A binder for this site faces a chemical compromise: the helical surface mixes greasy isoleucines, leucines and methionines with polar and acidic side chains, and covering the former must not leave the latter stranded without partners. The target is a putative endosome sorting protein from Theileria, an SNF7 homologue, possibly just one domain of it.

Target sequence: MVFGFGKNKKSPVKDVSKAKKTEIDLALANSENTLNYLTKKQEILENKINECVNLALECSKRNDKANALSHLRRKKLLTNELNKLRSTLIALETQSIALEGAQMQHMAISALSDSLHAQKYLQSSIDSNKFDDLLDELEESKEIQQEILDTMTSNLSSNLEVTNPSYIIHSLFPSLRMN

Starting minibinder: DAEQRRQYEAALARHRQEAQTLERLKSILEKWIRKTPPGSPGRRRLEEARAGISATIQKYRNLIRRVEEQLAQ

Structure prediction before any mutation:
Amino acid sequence: MVFGFGKNKKSPVKDVSKAKKTEIDLALANSENTLNYLTKKQEILENKINECVNLALECSKRNDKANALSHLRRKKLLTNELNKLRSTLIALETQSIALEGAQMQHMAISALSDSLHAQKYLQSSIDSNKFDDLLDELEESKEIQQEILDTMTSNLSSNLEVTNPSYIIHSLFPSLRMN
Amino acid sequence: DAEQRRQYEAALARHRQEAQTLERLKSILEKWIRKTPPGSPGRRRLEEARAGISATIQKYRNLIRRVEEQLAQ
Repeated sequence: MVFGFGKNKKSPVKDVSKAKKTEIDLALANSENTLNYLTKKQEILENKINECVNLALECSKRNDKANALSHLRRKKLLTNELNKLRSTLIALETQSIALEGAQMQHMAISALSDSLHAQKYLQSSIDSNKFDDLLDELEESKEIQQEILDTMTSNLSSNLEVTNPSYIIHSLFPSLRMN
Repeated sequence: DAEQRRQYEAALARHRQEAQTLERLKSILEKWIRKTPPGSPGRRRLEEARAGISATIQKYRNLIRRVEEQLAQ
């Protein structure tokens, strides 16, 4: 390692970068656990709603309108709760996919950058127009990554109110814009 | 209600744009893969990146379909 000057000193920048990578992996795991938990709650609510329908049908068959109506009112309350839960699930899944996508895009840009550097060292005969095209494609790829990061920040601050996804992102990326 | 529908429609537009952006990156990766000798370590890394991007695009497509289903019913 060129930065090893005979002493085993590690740069604080390297330590911070490794810590941020671990925090992203932890955030993805926590998001997956939350999605699994809420998906199970969705199933429970769907089953309870189905039970309310079946009970209302039984009451209707025996001409018990008061109890049938009571079951239908409970069904309505559970359906409202289910709709809120479905909105939460979509928002959390959006955040999880966006974070996963940013990791995959970072990996892709790193692979493109390494490939460009390898071609530069191996080929003095690279056509200058071809080299300029490769540089343009790499810069476009970096702009795409920035656009995705900006979209992630906008999604956290705008339309879907969910439990603490914005807090997680801001604690993992302190350099992102704060309110 | 109408506000929730607007929120889903805005999210849908963003997800479609995000998926399209990743498709452009996938296209760039495919170009570079064709320029790299078969079996080399550099090509393998590019192919792994393409596979990861393709999987993410599929997750966006699945999410878009679910949001479309919520908008329909």

The structures here are computed, and every effect on binding is a prediction drawn from them, not a measurement. Each step makes its swaps on the best design so far and is judged against it. Residues numbered up to 73 belong to the binder, which meets the target with its first and second helices; all higher numbers belong to the target.

Q: Is predicted binding preserved, improved or reduced following W32Q and R45K?

A: Improved. On the first helix, W32 lies against target L112, S115, L116 and L134 and hydrogen-bonds to E137. The smaller Q32 keeps L112 and S115 and hydrogen-bonds to S115 and Q119, which plausibly suits this partly polar patch. On the second helix, K45 retains arginine's contact with A111 and salt bridge to D114, adding a hydrogen bond to S110. Elsewhere, T56 gains a hydrogen bond to E100 and Y8 loses one to S87. Neither swap can take sole credit, and both carry forward.

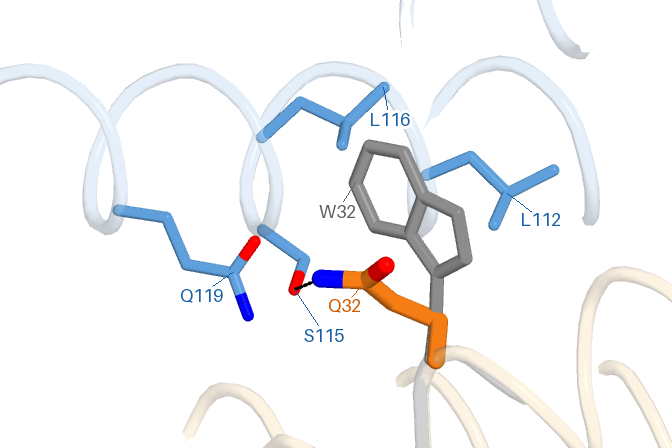
W32Q beside target L112, S115, L116 and Q119, with the old side chain gray, the new one orange and target residues blue. Only one of the repeated predictions is pictured each time, with dashes for its possible hydrogen bonds; a bond that most other predictions lack is treated as absent in the text.

Q: Is the variant with I28V and K59I expected to keep, gain or lose binding?

A: It is likely to lose binding. V28, on the first helix, still touches target L112. On the second, I59 keeps I97 but gives up lysine's contact and salt bridge with E100. The binder shifts, parting T56 from E100 and L63 from I97. Removing a positive charge beside an acid is a plausible cause, though the smaller valine may contribute. Both swaps are dropped.

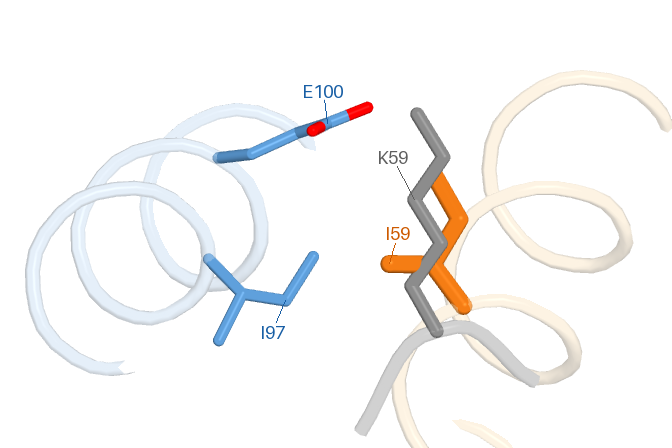
K59I with target I97 and E100.

Q: What do T21Y and K35R mean for complex formation?

A: They are predicted to leave it essentially unaffected. Both sit on the first helix. T21 only grazes target Q105, whereas Y21 hydrogen-bonds to it and reaches T151, N155 and L160. R35 keeps lysine's salt bridge to E137 and adds another to E140, plus a hydrogen bond to Q119. These richer contacts bring no clear advantage, so the best design so far stands.

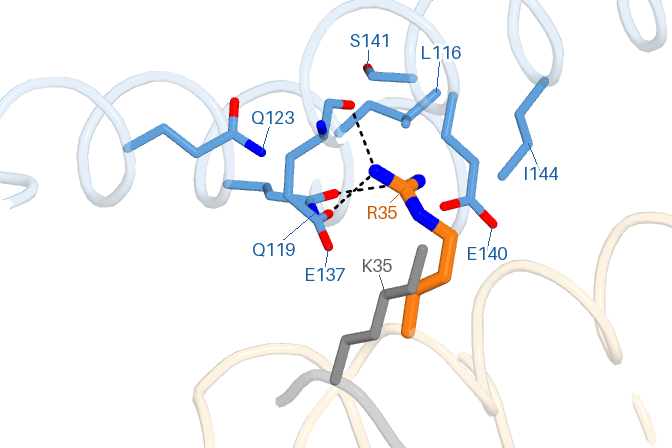
K35R near target Q119, E137, E140, S141 and I144.

Q: Should I expect K35L and L63I to boost binding?

A: No, expect little change. L35 trades the salt bridge with target E137 for contact with E140. On the second helix, L63 spans E93, T94 and I97, while the differently branched I63 retains only E93. New first-helix contacts with I144, I148 and T151 may offset losses along the second helix. Neither swap is kept.

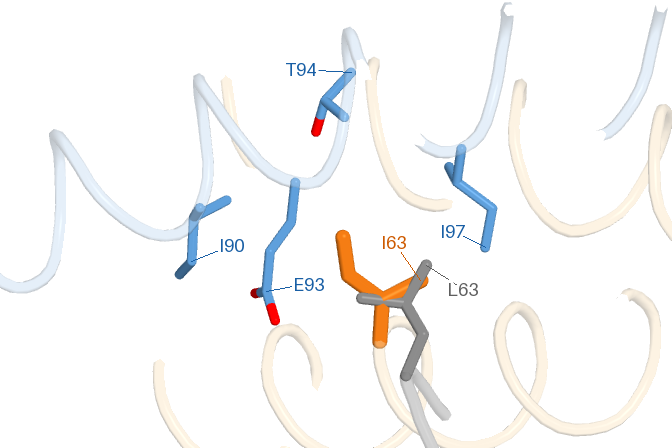
L63I among target I90, E93, T94 and I97.

Q: With E18Q and L22E, does modelled binding hold, rise or fall?

A: It holds. On the first helix, E18 merely brushes target N155, and Q18 rests against T151. E22 keeps leucine's contact with Q105 and adds a hydrogen bond, while T56 loses its own to E100. Position 22 seems to tolerate a charge next to this polar partner, but the pair is not adopted.

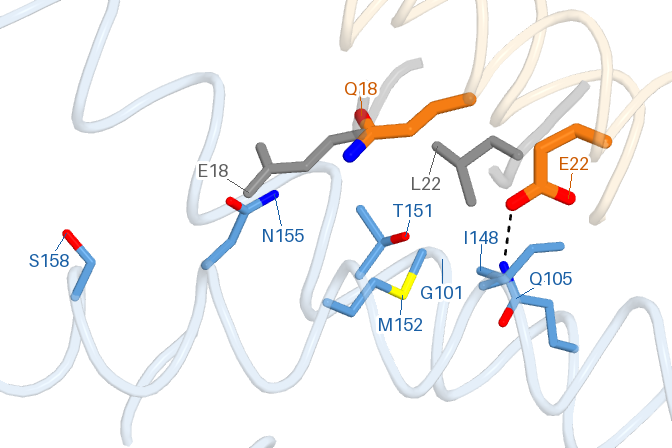
L22E and E18Q near target Q105, T151 and N155.

Q: Would a variant carrying Q32T and K35Y be expected to keep, gain or lose binding?

A: It is likely to keep it. The shorter T32 gives up the hydrogen bonds to target S115 and Q119 and sits against L112 and L116. Y35 exchanges the E137 salt bridge for contacts with K130, F131 and L134. Nonpolar contact may be compensating for the lost polar bonds. The design stays as it is.

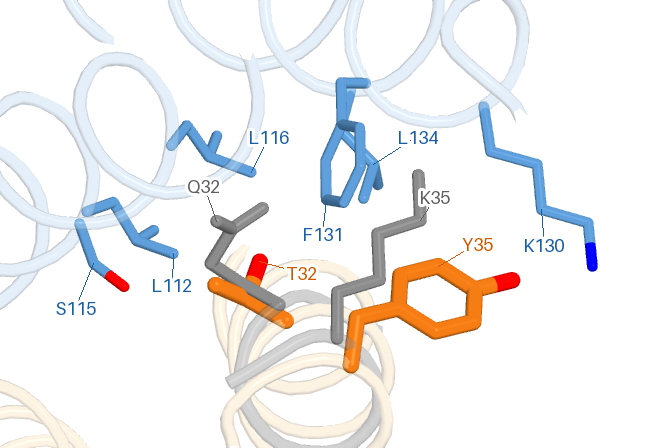
Q32T and K35Y with target L112, S115, L116, K130, F131 and L134.

Q: What is the forecast for complex formation with Q17R and K35L?

A: It should be largely unaffected. First-helix position 17 has no lasting target contact as glutamine or arginine. L35 loses the E137 salt bridge and only skims Q119, while Q32 picks up L116 and Q70 picks up I90. That salt bridge again looks dispensable. Neither swap carries forward.

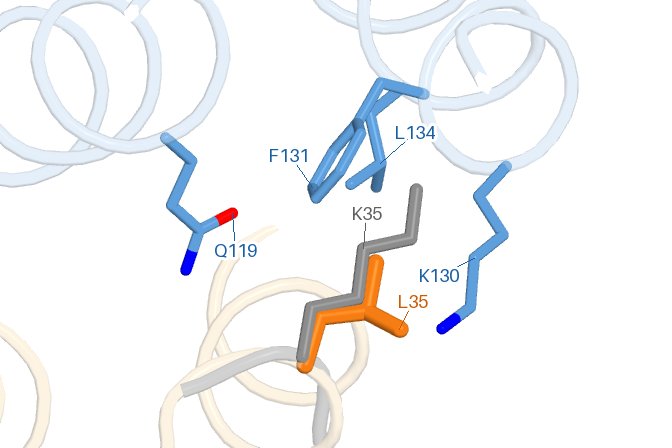
K35L near target Q119, K130, F131 and L134.

Q: Should I expect a boost in binding from A11N and T56V?

A: Yes, a boost is likely. First-helix position 11 makes no lasting target contact before or after. On the second helix, valine replaces threonine's hydroxyl with a methyl, exchanging a hydrogen bond to target E100 for a fit against E100 and G101. Glycine has no side chain, so it may leave a shallow hollow that suits a small nonpolar group. I53 also gains contact with Q105, while H15 loses its hydrogen bond to T94. The contacts point to V56, but it is not tested alone. Both swaps join the best design so far.

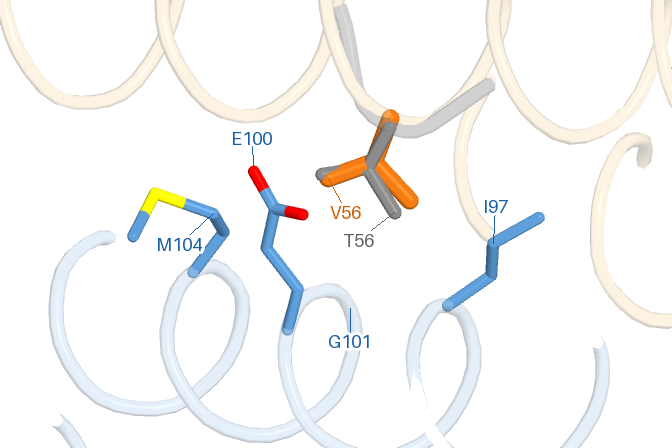
T56V with target I97, E100, G101 and M104.

Q: Is predicted binding preserved, improved or reduced after Y8H and K45L?

A: Reduced. The binder adopts a different placement. Y8, early in the first helix, hydrogen-bonds to target S87 and lies against I90; H8 meets T94 instead. K45 touches S110 and A111 and pairs with D114, whereas the uncharged L45 ends up by A118 and Y121. Anchors at opposite ends of the site change together, so either could be responsible. Both swaps are discarded.

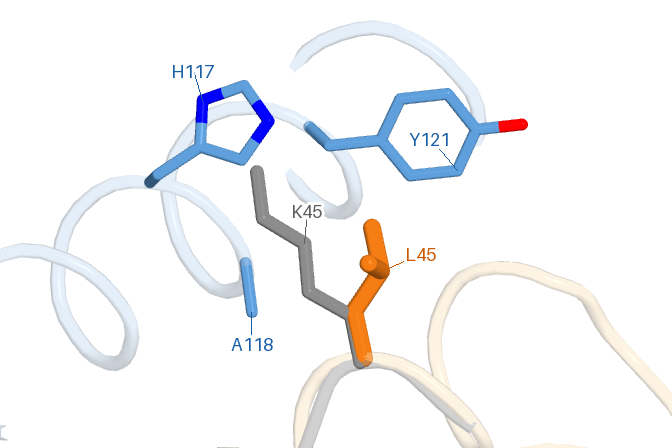
K45L with target H117, A118 and Y121.

Q: Are Q17R and A51S expected to keep, gain or lose binding?

A: They are likely to keep it. Neither position 17 on the first helix nor 51 on the second holds a target contact, before or after. An added charge and hydroxyl presumably matter little without partners. The best design so far is unchanged.

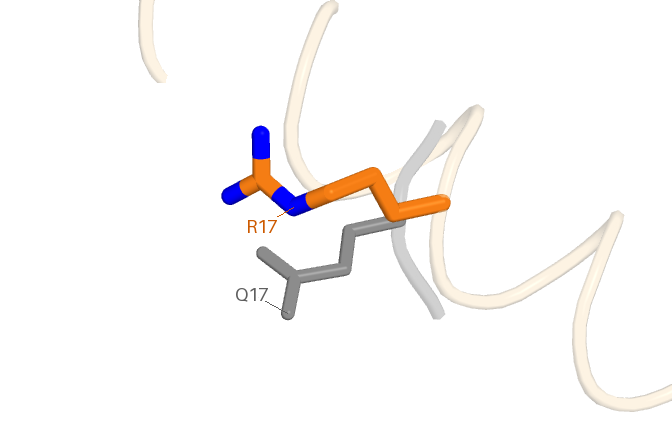
Q17R, with no target residue close enough to be drawn.

Q: How would Q4I and I53V affect complex formation?

A: They are predicted to leave it about the same. Near the start of the first helix, I4 cannot make glutamine's hydrogen bond to target S87. On the second, V53 keeps M104 but, being shorter than isoleucine, loses Q105. Q70 gains contact with R86. The lost contacts appear expendable, yet neither swap is kept.

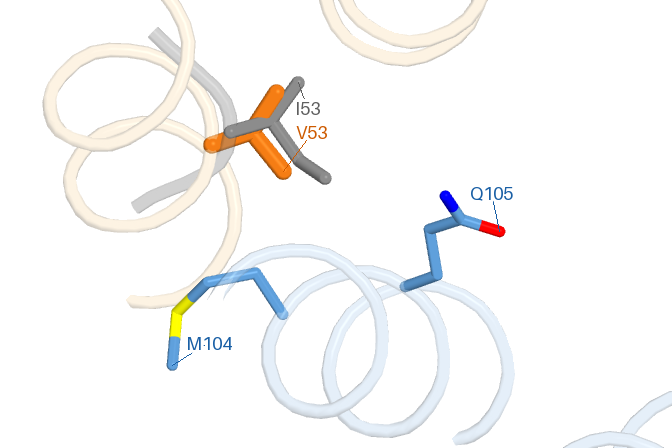
I53V beside target M104 and Q105.

Q: Should I expect Q7S and L25I to strengthen binding?

A: No, expect no real change. Both lie on the first helix, where position 7 has no regular target partner either way. L25 touches target Q105 and A108, while I25, branched nearer the backbone, retains only Q105. This modest reshaping seems tolerated but is not carried forward.

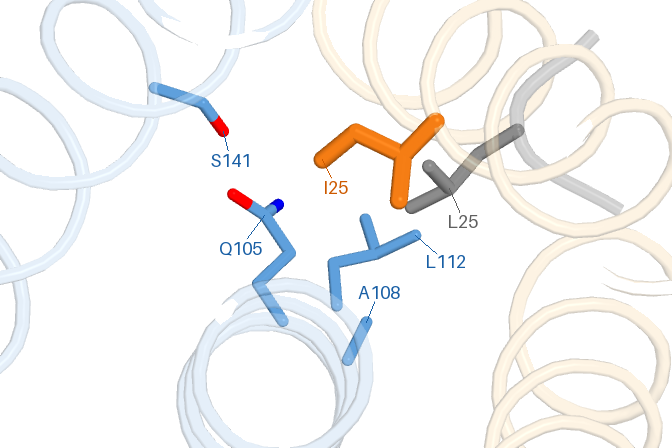
L25I near target Q105, A108, L112 and S141.

Q: Following L29K and R66Y, is modelled binding preserved, improved or reduced?

A: Greatly reduced. L29, on the first helix, nestles against target A108 and L112; K29 only grazes Q145, with the binder placed differently. Late in the second helix, Y66 loses arginine's salt bridge to E93 and finds no stable partner. Burying lysine's charge in a greasy patch would be costly and may explain the move, but the lost bridge could matter too. Both swaps are dropped.

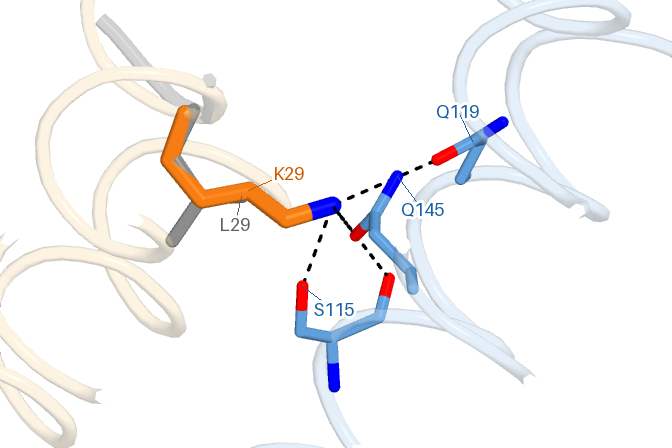
L29K with target S115, Q119 and Q145.

Q: Is the Q7S and A55R variant expected to keep, gain or lose binding?

A: It is likely to keep it. Position 7 again stays clear of the target. On the second helix, A55 has no lasting contact, and the longer R55 just brushes E100 and M104 without a steady salt bridge. Being near an acid is apparently not enough. The design is left as it is.

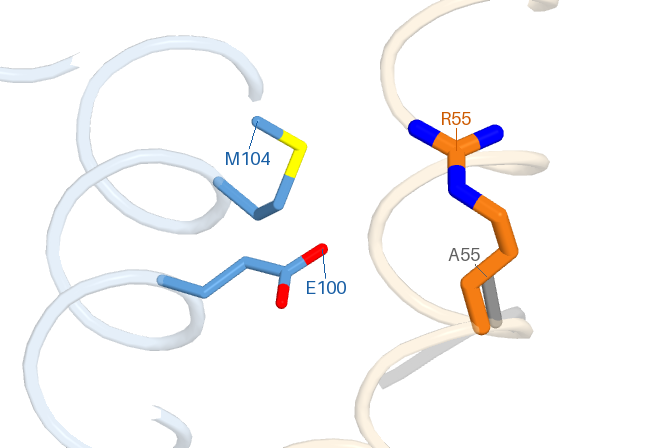
A55R near target E100 and M104.

Q: What do L25I and E68Q do to complex formation?

A: They are predicted to leave it much as it is. I25 once more keeps target Q105 and loses A108. Position 68, late in the second helix, has no regular target partner with or without its charge, which may explain the indifference. Neither swap is retained.

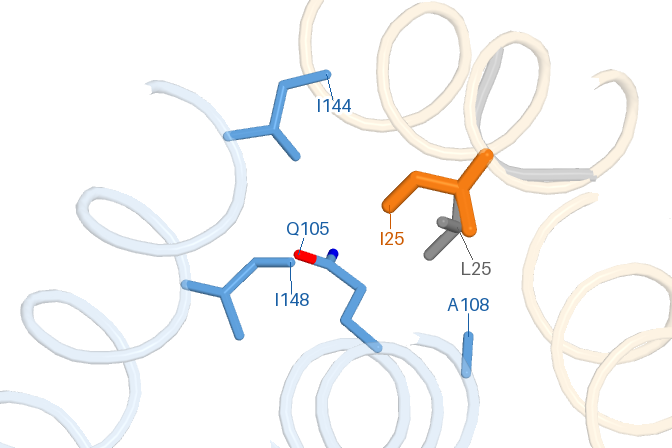
L25I with target Q105, A108, I144 and I148.

Q: Should I expect L22F and L63I to boost binding?

A: No, little change is likely. The aromatic F22 lies against target G101 in place of leucine's partner, Q105. This time I63 keeps E93, T94 and I97, so its earlier losses are probably not inherent to isoleucine. H15 regains its hydrogen bond to T94, and I53 trades Q105 for A108. The best design so far stands.

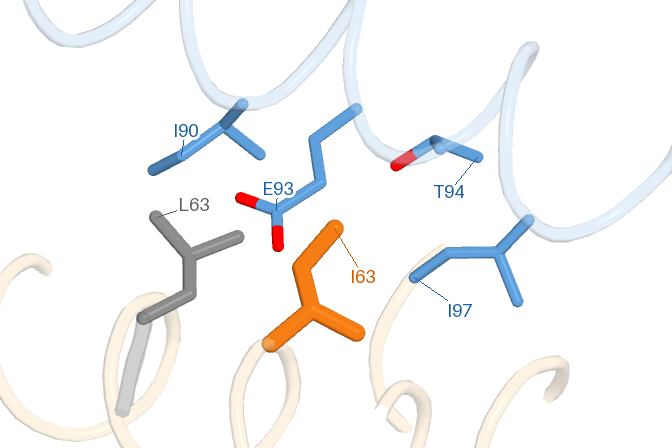
L63I beside target I90, E93, T94 and I97.

Q: Is predicted binding preserved, improved or reduced following Q32M and L63A?

A: Preserved. M32 forfeits the hydrogen bonds to target S115 and Q119 but covers L112, S115 and L116. The small A63 loses T94 and scarcely reaches E93 and I97. N11 gains a hydrogen bond to T94, and Q70 meets R86. These gains may offset the missing leucine, or position 63 may simply be forgiving. Neither swap is kept.

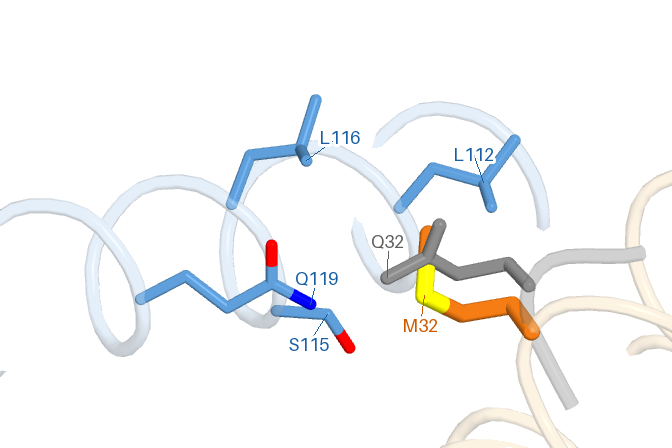
Q32M with target L112, S115, L116 and Q119.

The best design overall carries A11N, W32Q, R45K and T56V. It is predicted to bind better than the start, and its interface is modelled with confidence.

Final sequence: DAEQRRQYEANLARHRQEAQTLERLKSILEKQIRKTPPGSPGRRKLEEARAGISAVIQKYRNLIRRVEEQLAQ

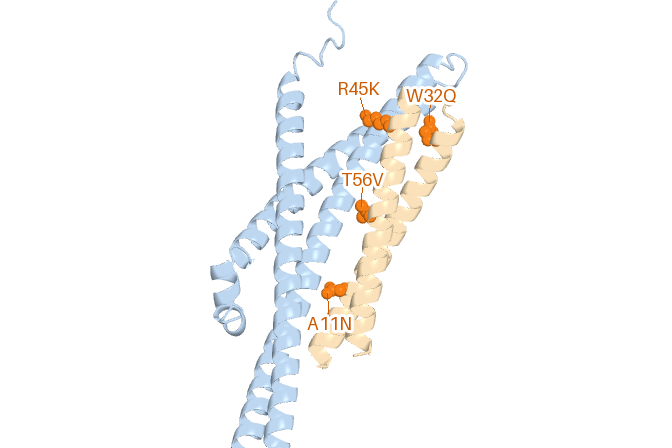
The whole final complex, with the target pale blue, the binder pale orange and side chains that differ from the start as orange spheres.

The predictions favor two binder helices laid along the target from S87 to Q119. Nonpolar side chains form the middle of the interface: L25, I28, L29, L46 and A49 around target A108, A111 and L112, I53 against M104, and a small valine at 56 over G101. Y60, L63 and V67 cover I97 and I90, while Y8 offers a ring to I90 and a hydroxyl to S87. Positive residues at 45, 59 and 66 pair with target D114, E100 and E93. At 32, glutamine, threonine and methionine all appear workable, and positions 22, 35 and 63 also tolerate variety.

The predictions argue against putting a charge at 29, shrinking the ring at 8, or replacing those positive residues with uncharged ones, although each warning comes from paired swaps. They give little reason to alter positions such as 7, 17, 51 and 68, which lack steady contacts, or to add contacts at the margins for their own sake.